Minibinder variants against Phytophthora dynein light chain

The surface covered by this binder lies along the edge of a beta sheet in dynein light chain from Phytophthora. An exposed strand offers backbone hydrogen bonds, with aromatic side chains on one side and a largely polar helix on the other.

The target sequence is: EQEYRKISSRPHLKHNDMTAEVCTETIEIITMACDKHVPVKNYEAAAQLIKQSMDKKFGSSWHCFIGEGYGFDISYQQRHMLYLYVGEIGVLVYKC

The 64-residue minibinder starts as: SRERERERIRERLLEQARRLYSPGGPPLEPDSAEIEVEEDAQGKFTARLRARFEGVRLYYRGVF

Predicted structure:
């Protein structure tokens, strides 16, 4: 029974253009924000928290998109980009 | 002008959203899109986007 909890909701990285340290911290930020806001379907609040946390930790000018389901594909590469899924939710974070 | 810069930000953000949502195909027009651009206390523009593409929701937060 405990193993069922480990199977659900792991992030699935699709594209990573960050250093290992930045990537690890970014995944932690995304996971925290999604754990807080995705169960109540408040994706706008999740995006806001991710962007604000990234600005605070790494300096300004971060961007965050969040979309349900099939909505995210990497047609453009941005600098310092991380793109991942948490369940059916796609999360894209990048810096210009 | 500040109004022109707000409009450029709206256009850029909408174009980016169209391309992000349309994997492998031409950019899609959204069913609806709401873009707010505000100037913060430091003079930077912050933007929010809420959009629907074929019923699927997309959200954005960023600064320019």
């Amino acid at each position: 029974e405990q193993e069922y909890r480990k199977i659900s909701s792991r992030p699935h990285l699709k594209h990573n253009d960050m250093t290992a340290e930045v990537c690890t911290e970014t995944i932690e930020i995304i996971t925290m924000a999604c754990d807080k806001h995705v169960p109540v379907k408040n994706y706008e609040a999740a995006a806001q928290l991710i962007k604000q946390s990234m600005d605070k930790k790494f300096g300004s000018s971060w961007h965050c998109f969040i979309g349900e389901g099939y909505g995210f594909d990497i047609s453009y590469q941005q600098r310092h980009m991380l793109y991942l899924y948490v369940g059916e939710i796609g999360v894209l974070v990048y810096k210009c | 002008s500040r109004e022109r810069e707000r409009e450029r930000i709206r256009e850029r953000l909408l174009e980016q959203a169209r391309r992000l949502y349309s994997p492998g195909g031409p950019p899609l027009e959204p069913d609806s899109a709401e873009i707010e651009v505000e100037e913060d206390a430091q003079g930077k523009f912050t933007a929010r986007l809420r959009a629907r593409f074929e019923g699927v929701r997309l959200y954005y937060r960023g600064v320019f």

The binder's third strand pairs with the target strand running from His63 to Glu68, while its first helix lies over target Phe65. Every gain or loss in binding here comes from computation, as do the structures, and none from experiment. Each variant is made from the best design so far, called the reference, and compared with it. Edited positions always belong to the binder.

1. We begin with threonine in place of Leu20, a helix residue that rests against target Phe65 and Leu92. The variant underperforms in silico. No reliable bound structure emerges, but a short, polar side chain probably covers this hydrophobic patch poorly.

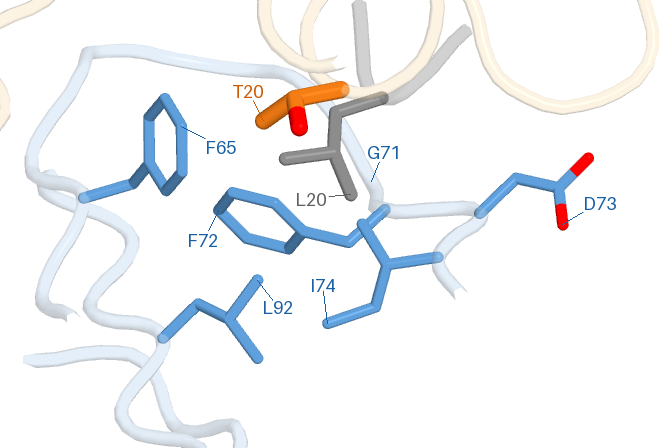
Threonine in place of Leu20 near target Phe65 and Leu92, with the old side chain gray, the new one orange and target residues blue. Only one of the repeated predictions is pictured each time, with dashes for its possible hydrogen bonds; a bond that most other predictions lack is treated as absent in the text.

2. Next comes glutamate in place of Arg61, which reaches from the third strand to target Ala47, Gln48 and Lys51. Predicted binding is weaker. The pose is uncertain, so we can only infer that arginine's long side chain suits the target helix better.

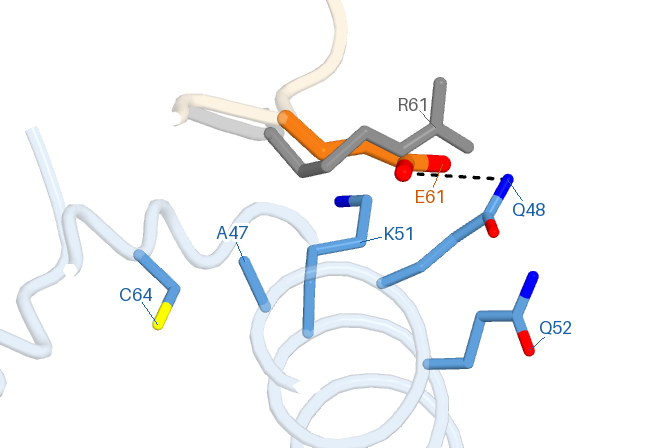
Glutamate in place of Arg61, with target Ala47, Gln48 and Lys51.

3. Now take threonine in place of Val63, which touches target Lys51 and Ser61 near the strand's end. This variant far outperforms the start in silico and becomes the reference. Thr63 hydrogen-bonds to target Lys51 and adds a backbone bond with target Trp62. The likely advantage is a hydroxyl on a side chain of nearly the same shape.

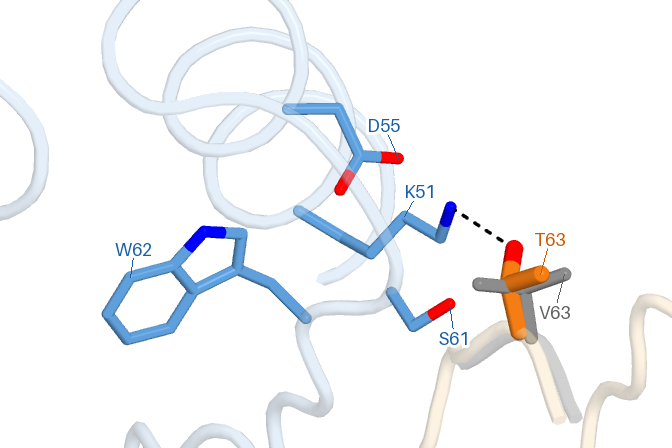
Threonine in place of Val63, with target Lys51, Ser61 and Trp62.

4. Consider tyrosine in place of Thr63, the partner of target Lys51. It is predicted to bind far more weakly. The bonds to target Lys51 and Trp62 disappear, suggesting that a hydroxyl helps here only when held close to the backbone.

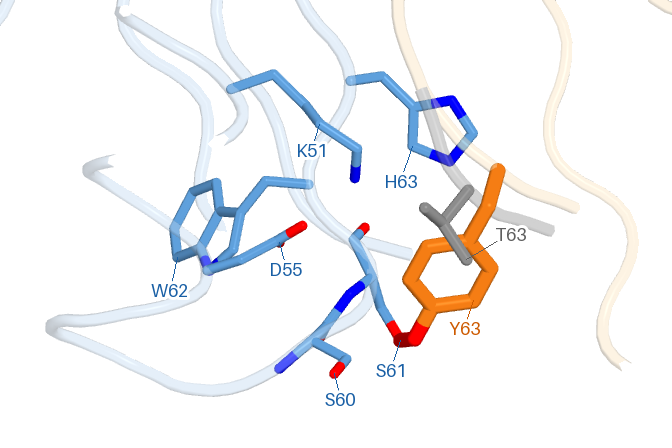
Tyrosine in place of Thr63, with target Lys51, Ser61 and Trp62.

5. One position back, we have serine in place of Gly62, which only grazes target Lys51, Trp62 and His63. In silico, it underperforms by a wide margin. No dependable pose shows why, though there may be no room for a side chain where the strands meet.

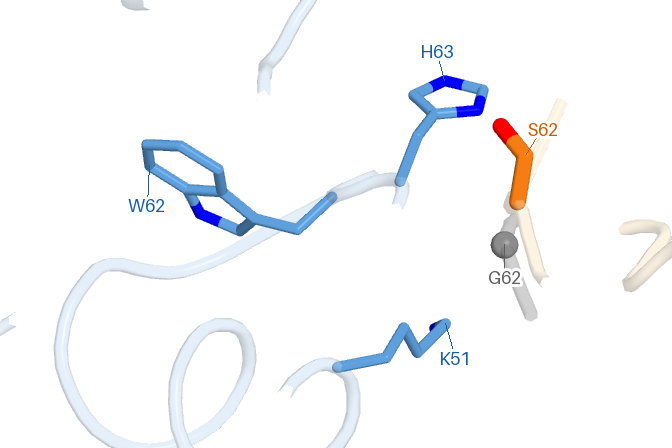
Serine in place of Gly62, overlaid on the reference pose beside target Lys51, Trp62 and His63.

6. On the first helix comes phenylalanine in place of Tyr21, which has no consistent target contact in the reference. Predicted binding is about the same, and the edit is not kept. The new ring meets target Phe72, but neither that contact nor the missing hydroxyl appears to matter much here.

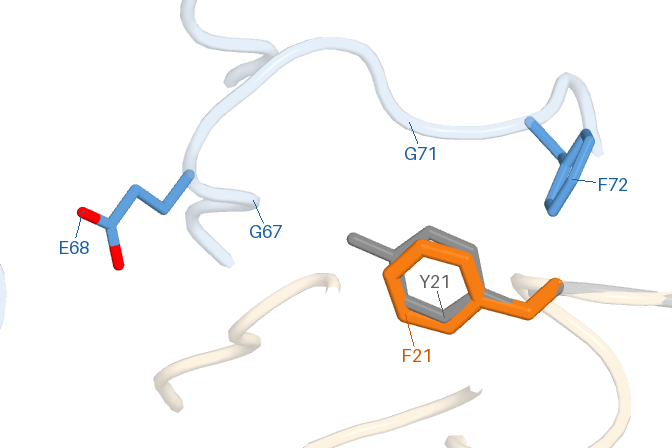
Phenylalanine in place of Tyr21, with target Gly71 and Phe72.

7. The second strand receives tyrosine in place of Lys44, which hydrogen-bonds to target Ser61. This variant is predicted to bind more weakly. Tyrosine finds no lasting partner, and binder Thr63 loses contacts with target Ser61 and Trp62. The lysine may help seat that end of the interface.

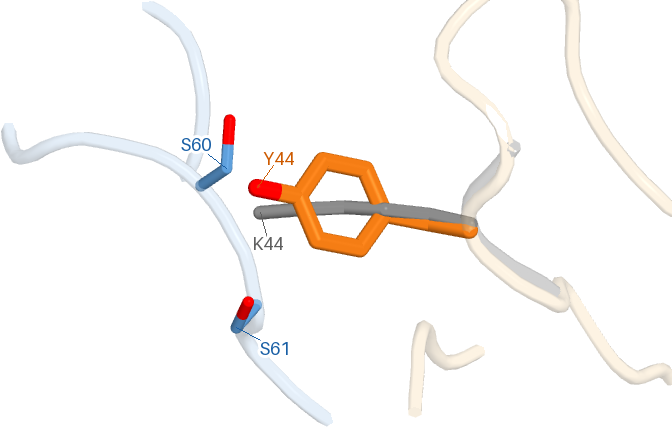
Tyrosine in place of Lys44, with target Ser60 and Ser61.

8. Two edits come together: glutamine in place of Thr46, a second-strand residue without regular target contact, and threonine in place of Tyr59, which lies against target Tyr43 and Glu44. The pair outperforms the reference in silico, and both are carried forward. Gln46 merely brushes target Lys51, while Thr59 keeps the contact with target Tyr43 and the backbone bond to target Ile66. Binder Arg57 gains contacts with target Tyr43 and Glu68, perhaps because its neighbor is smaller, but neither edit can be credited alone.

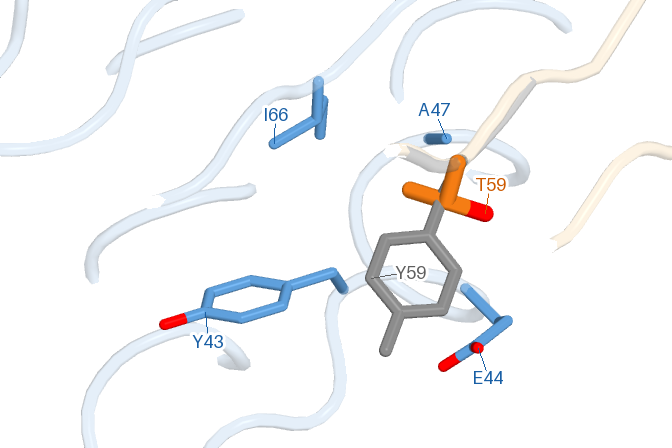
Threonine in place of Tyr59, with target Tyr43, Glu44 and Ile66.

9. Another pair puts serine in place of Arg61 and valine in place of Thr63, residues that hydrogen-bond to target Gln48 and Lys51, respectively. Predicted binding is far weaker. Both bonds vanish, although Ser61 keeps its backbone pairing with target Cys64. The valine reverses an earlier gain and probably contributes, while serine's share is unknown.

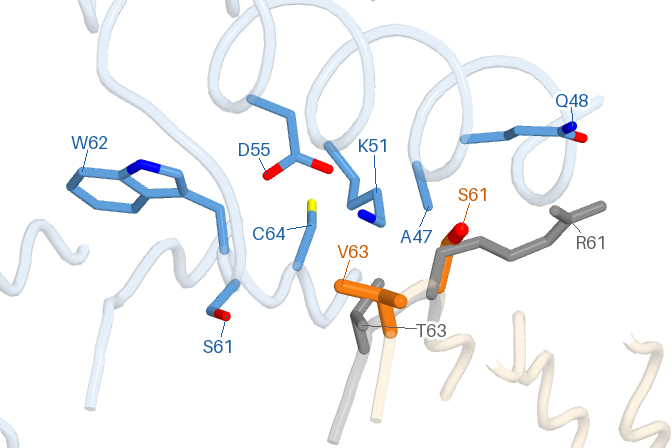
Serine in place of Arg61 and valine in place of Thr63, with target Gln48, Lys51 and Cys64.

10. Valine in place of Thr63 now accompanies valine in place of Phe64, whose ring touches target His63. The variant greatly underperforms in silico and has no trustworthy pose. Losing the hydroxyl that reaches target Lys51 is a plausible cause, so we cannot judge Phe64 separately.

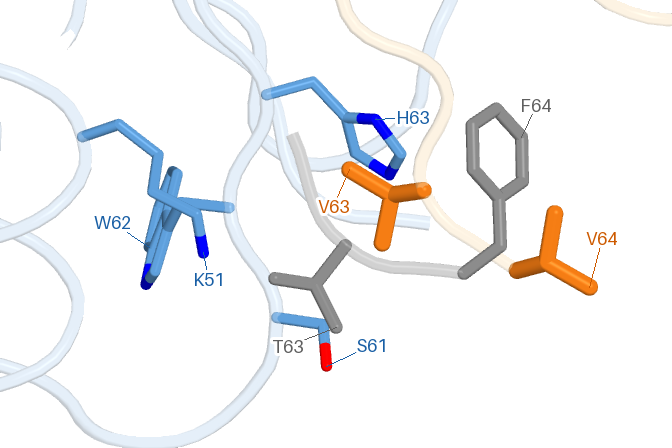
Valine in place of both Thr63 and Phe64, overlaid on the reference pose near target Lys51 and His63.

11. At the strand's other end comes arginine in place of Val56, which sits against target Glu68. It is predicted to bind more tightly and becomes the reference. Arg56 retains that contact and hydrogen-bonds to the backbone of target Gly69. Its reach, and its positive charge beside a glutamate, probably help.

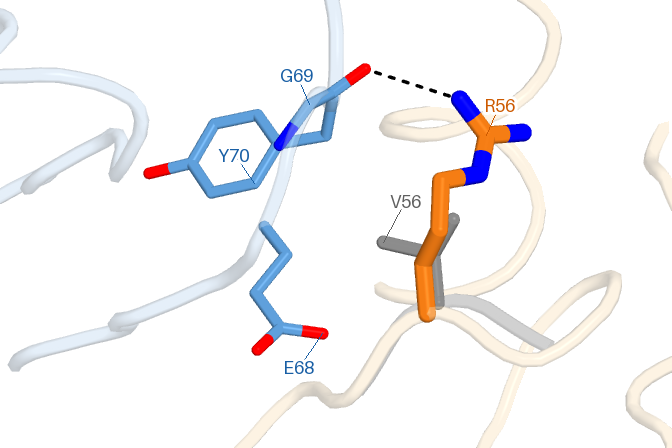
Arginine in place of Val56, with target Glu68 and Gly69.

12. We return to the helix with aspartate in place of Leu20, which now contacts target Phe65 and Tyr70. Computed binding weakens sharply. Asp20 loses target Phe65 while keeping a backbone bond to target Gly71. Burying a charge among aromatic rings is likely to be costly.

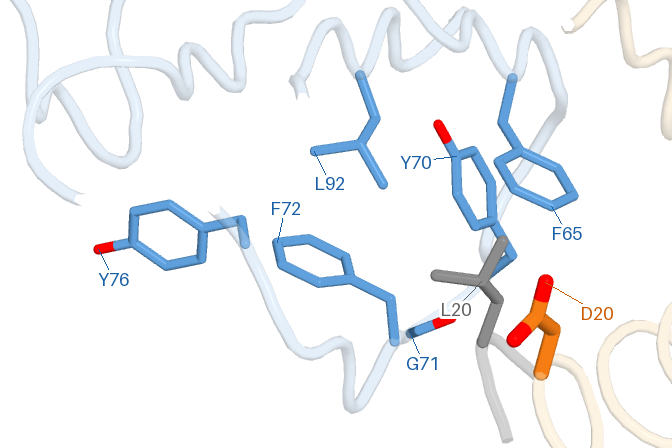
Aspartate in place of Leu20, with target Phe65, Tyr70 and Gly71.

13. Next is aspartate in place of Arg57, which touches target Tyr43 and Glu68 and bonds to the backbone of target Lys41. This one underperforms in silico. The strand pairing survives, but the bond to target Lys41 goes, and the new carboxylate sits near target Glu68, where it is probably repelled.

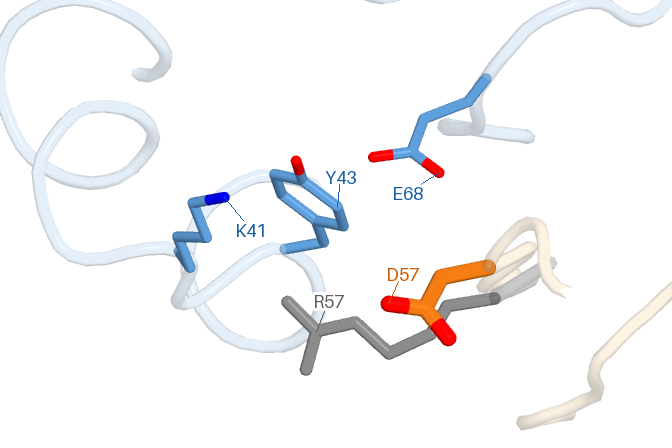
Aspartate in place of Arg57, with target Lys41, Tyr43 and Glu68.

14. What about valine in place of Arg57, starting from the same contacts? Predicted binding is essentially unchanged, and arginine stays. Valine also loses the bond to target Lys41, yet still touches target Tyr43 and Glu68. This suggests that aspartate's penalty comes mainly from its negative charge, and that a positive one is optional.

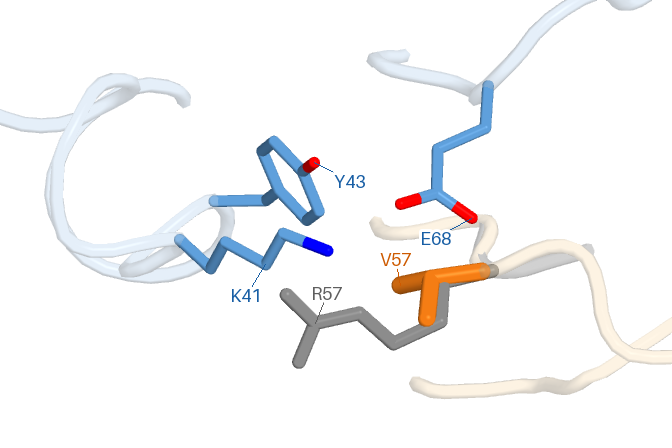
Valine in place of Arg57, with target Lys41, Tyr43 and Glu68.

15. Here we have arginine in place of Gln16, a helix residue that contacts target Phe65 and Tyr76 and hydrogen-bonds to target Tyr94. The variant roughly matches the reference in silico and is set aside. Arginine keeps the packing without the hydrogen bond, so that bond seems dispensable.

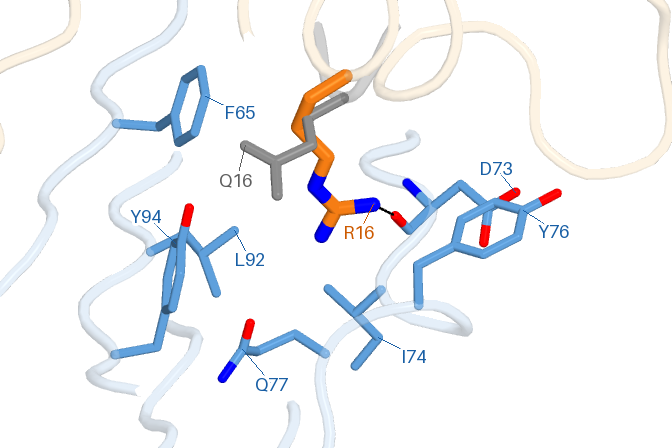
Arginine in place of Gln16, with target Phe65, Tyr76 and Tyr94.

16. Take glutamine in place of Leu58, which points from the third strand onto target Phe65 and Tyr70. It is predicted to bind much more weakly. Glutamine loses both rings and only skims the target, presumably because its polar amide is a poor match for the aromatic patch.

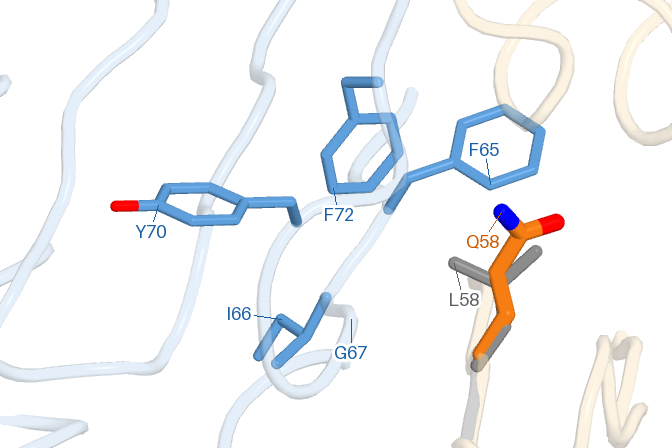
Glutamine in place of Leu58, with target Phe65, Tyr70 and Phe72.

17. Now consider asparagine in place of Leu20, the helix residue against those same rings. The variant underperforms in silico. Asn20 leaves both rings and makes only a backbone bond, with target Asp73. Together with threonine and aspartate, it suggests that this position needs a hydrophobic side chain.

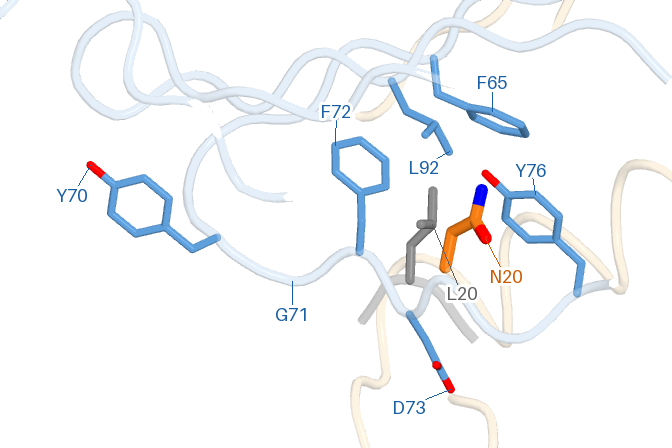
Asparagine in place of Leu20, with target Phe65, Tyr70 and Asp73.

The best design overall is variant 11, carrying Gln46, Arg56, Thr59 and Thr63. Its interface is modelled with confidence, and it is predicted to bind far more tightly than the start.

Its sequence is: SRERERERIRERLLEQARRLYSPGGPPLEPDSAEIEVEEDAQGKFQARLRARFEGRRLTYRGTF

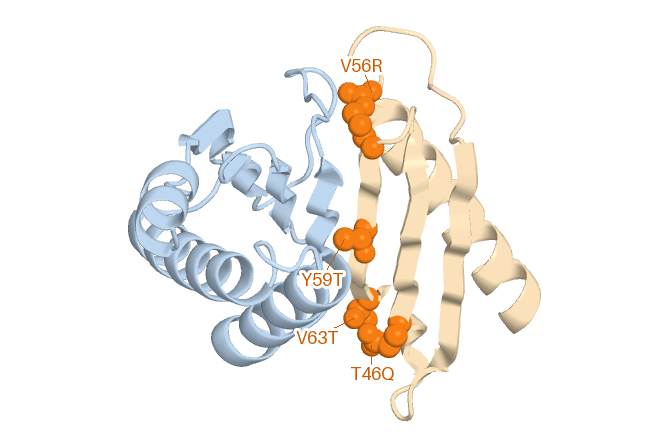
The final complex, with the target pale blue, the binder pale orange and side chains that differ from the start as orange spheres.

So what does this target want? The predictions favor a binder strand paired with its sheet edge, with leucines at binder positions 20 and 58 covering target Phe65 and Tyr70. Along that strand they favor arginine at 56 near target Glu68 and Gly69, arginine at 61 against the target helix, glycine at 62, and threonine at 63 to reach target Lys51. On the neighboring strand, lysine is preferred over tyrosine at 44, while binder Gln46 and Thr59 are supported only as a pair.

Binder positions 16, 21 and 57 allow some freedom. The predictions argue against polar side chains at 20 and 58, negative charge at 57 and 61, even a small side chain such as serine at 62, and either a bulky ring or loss of the hydroxyl at 63.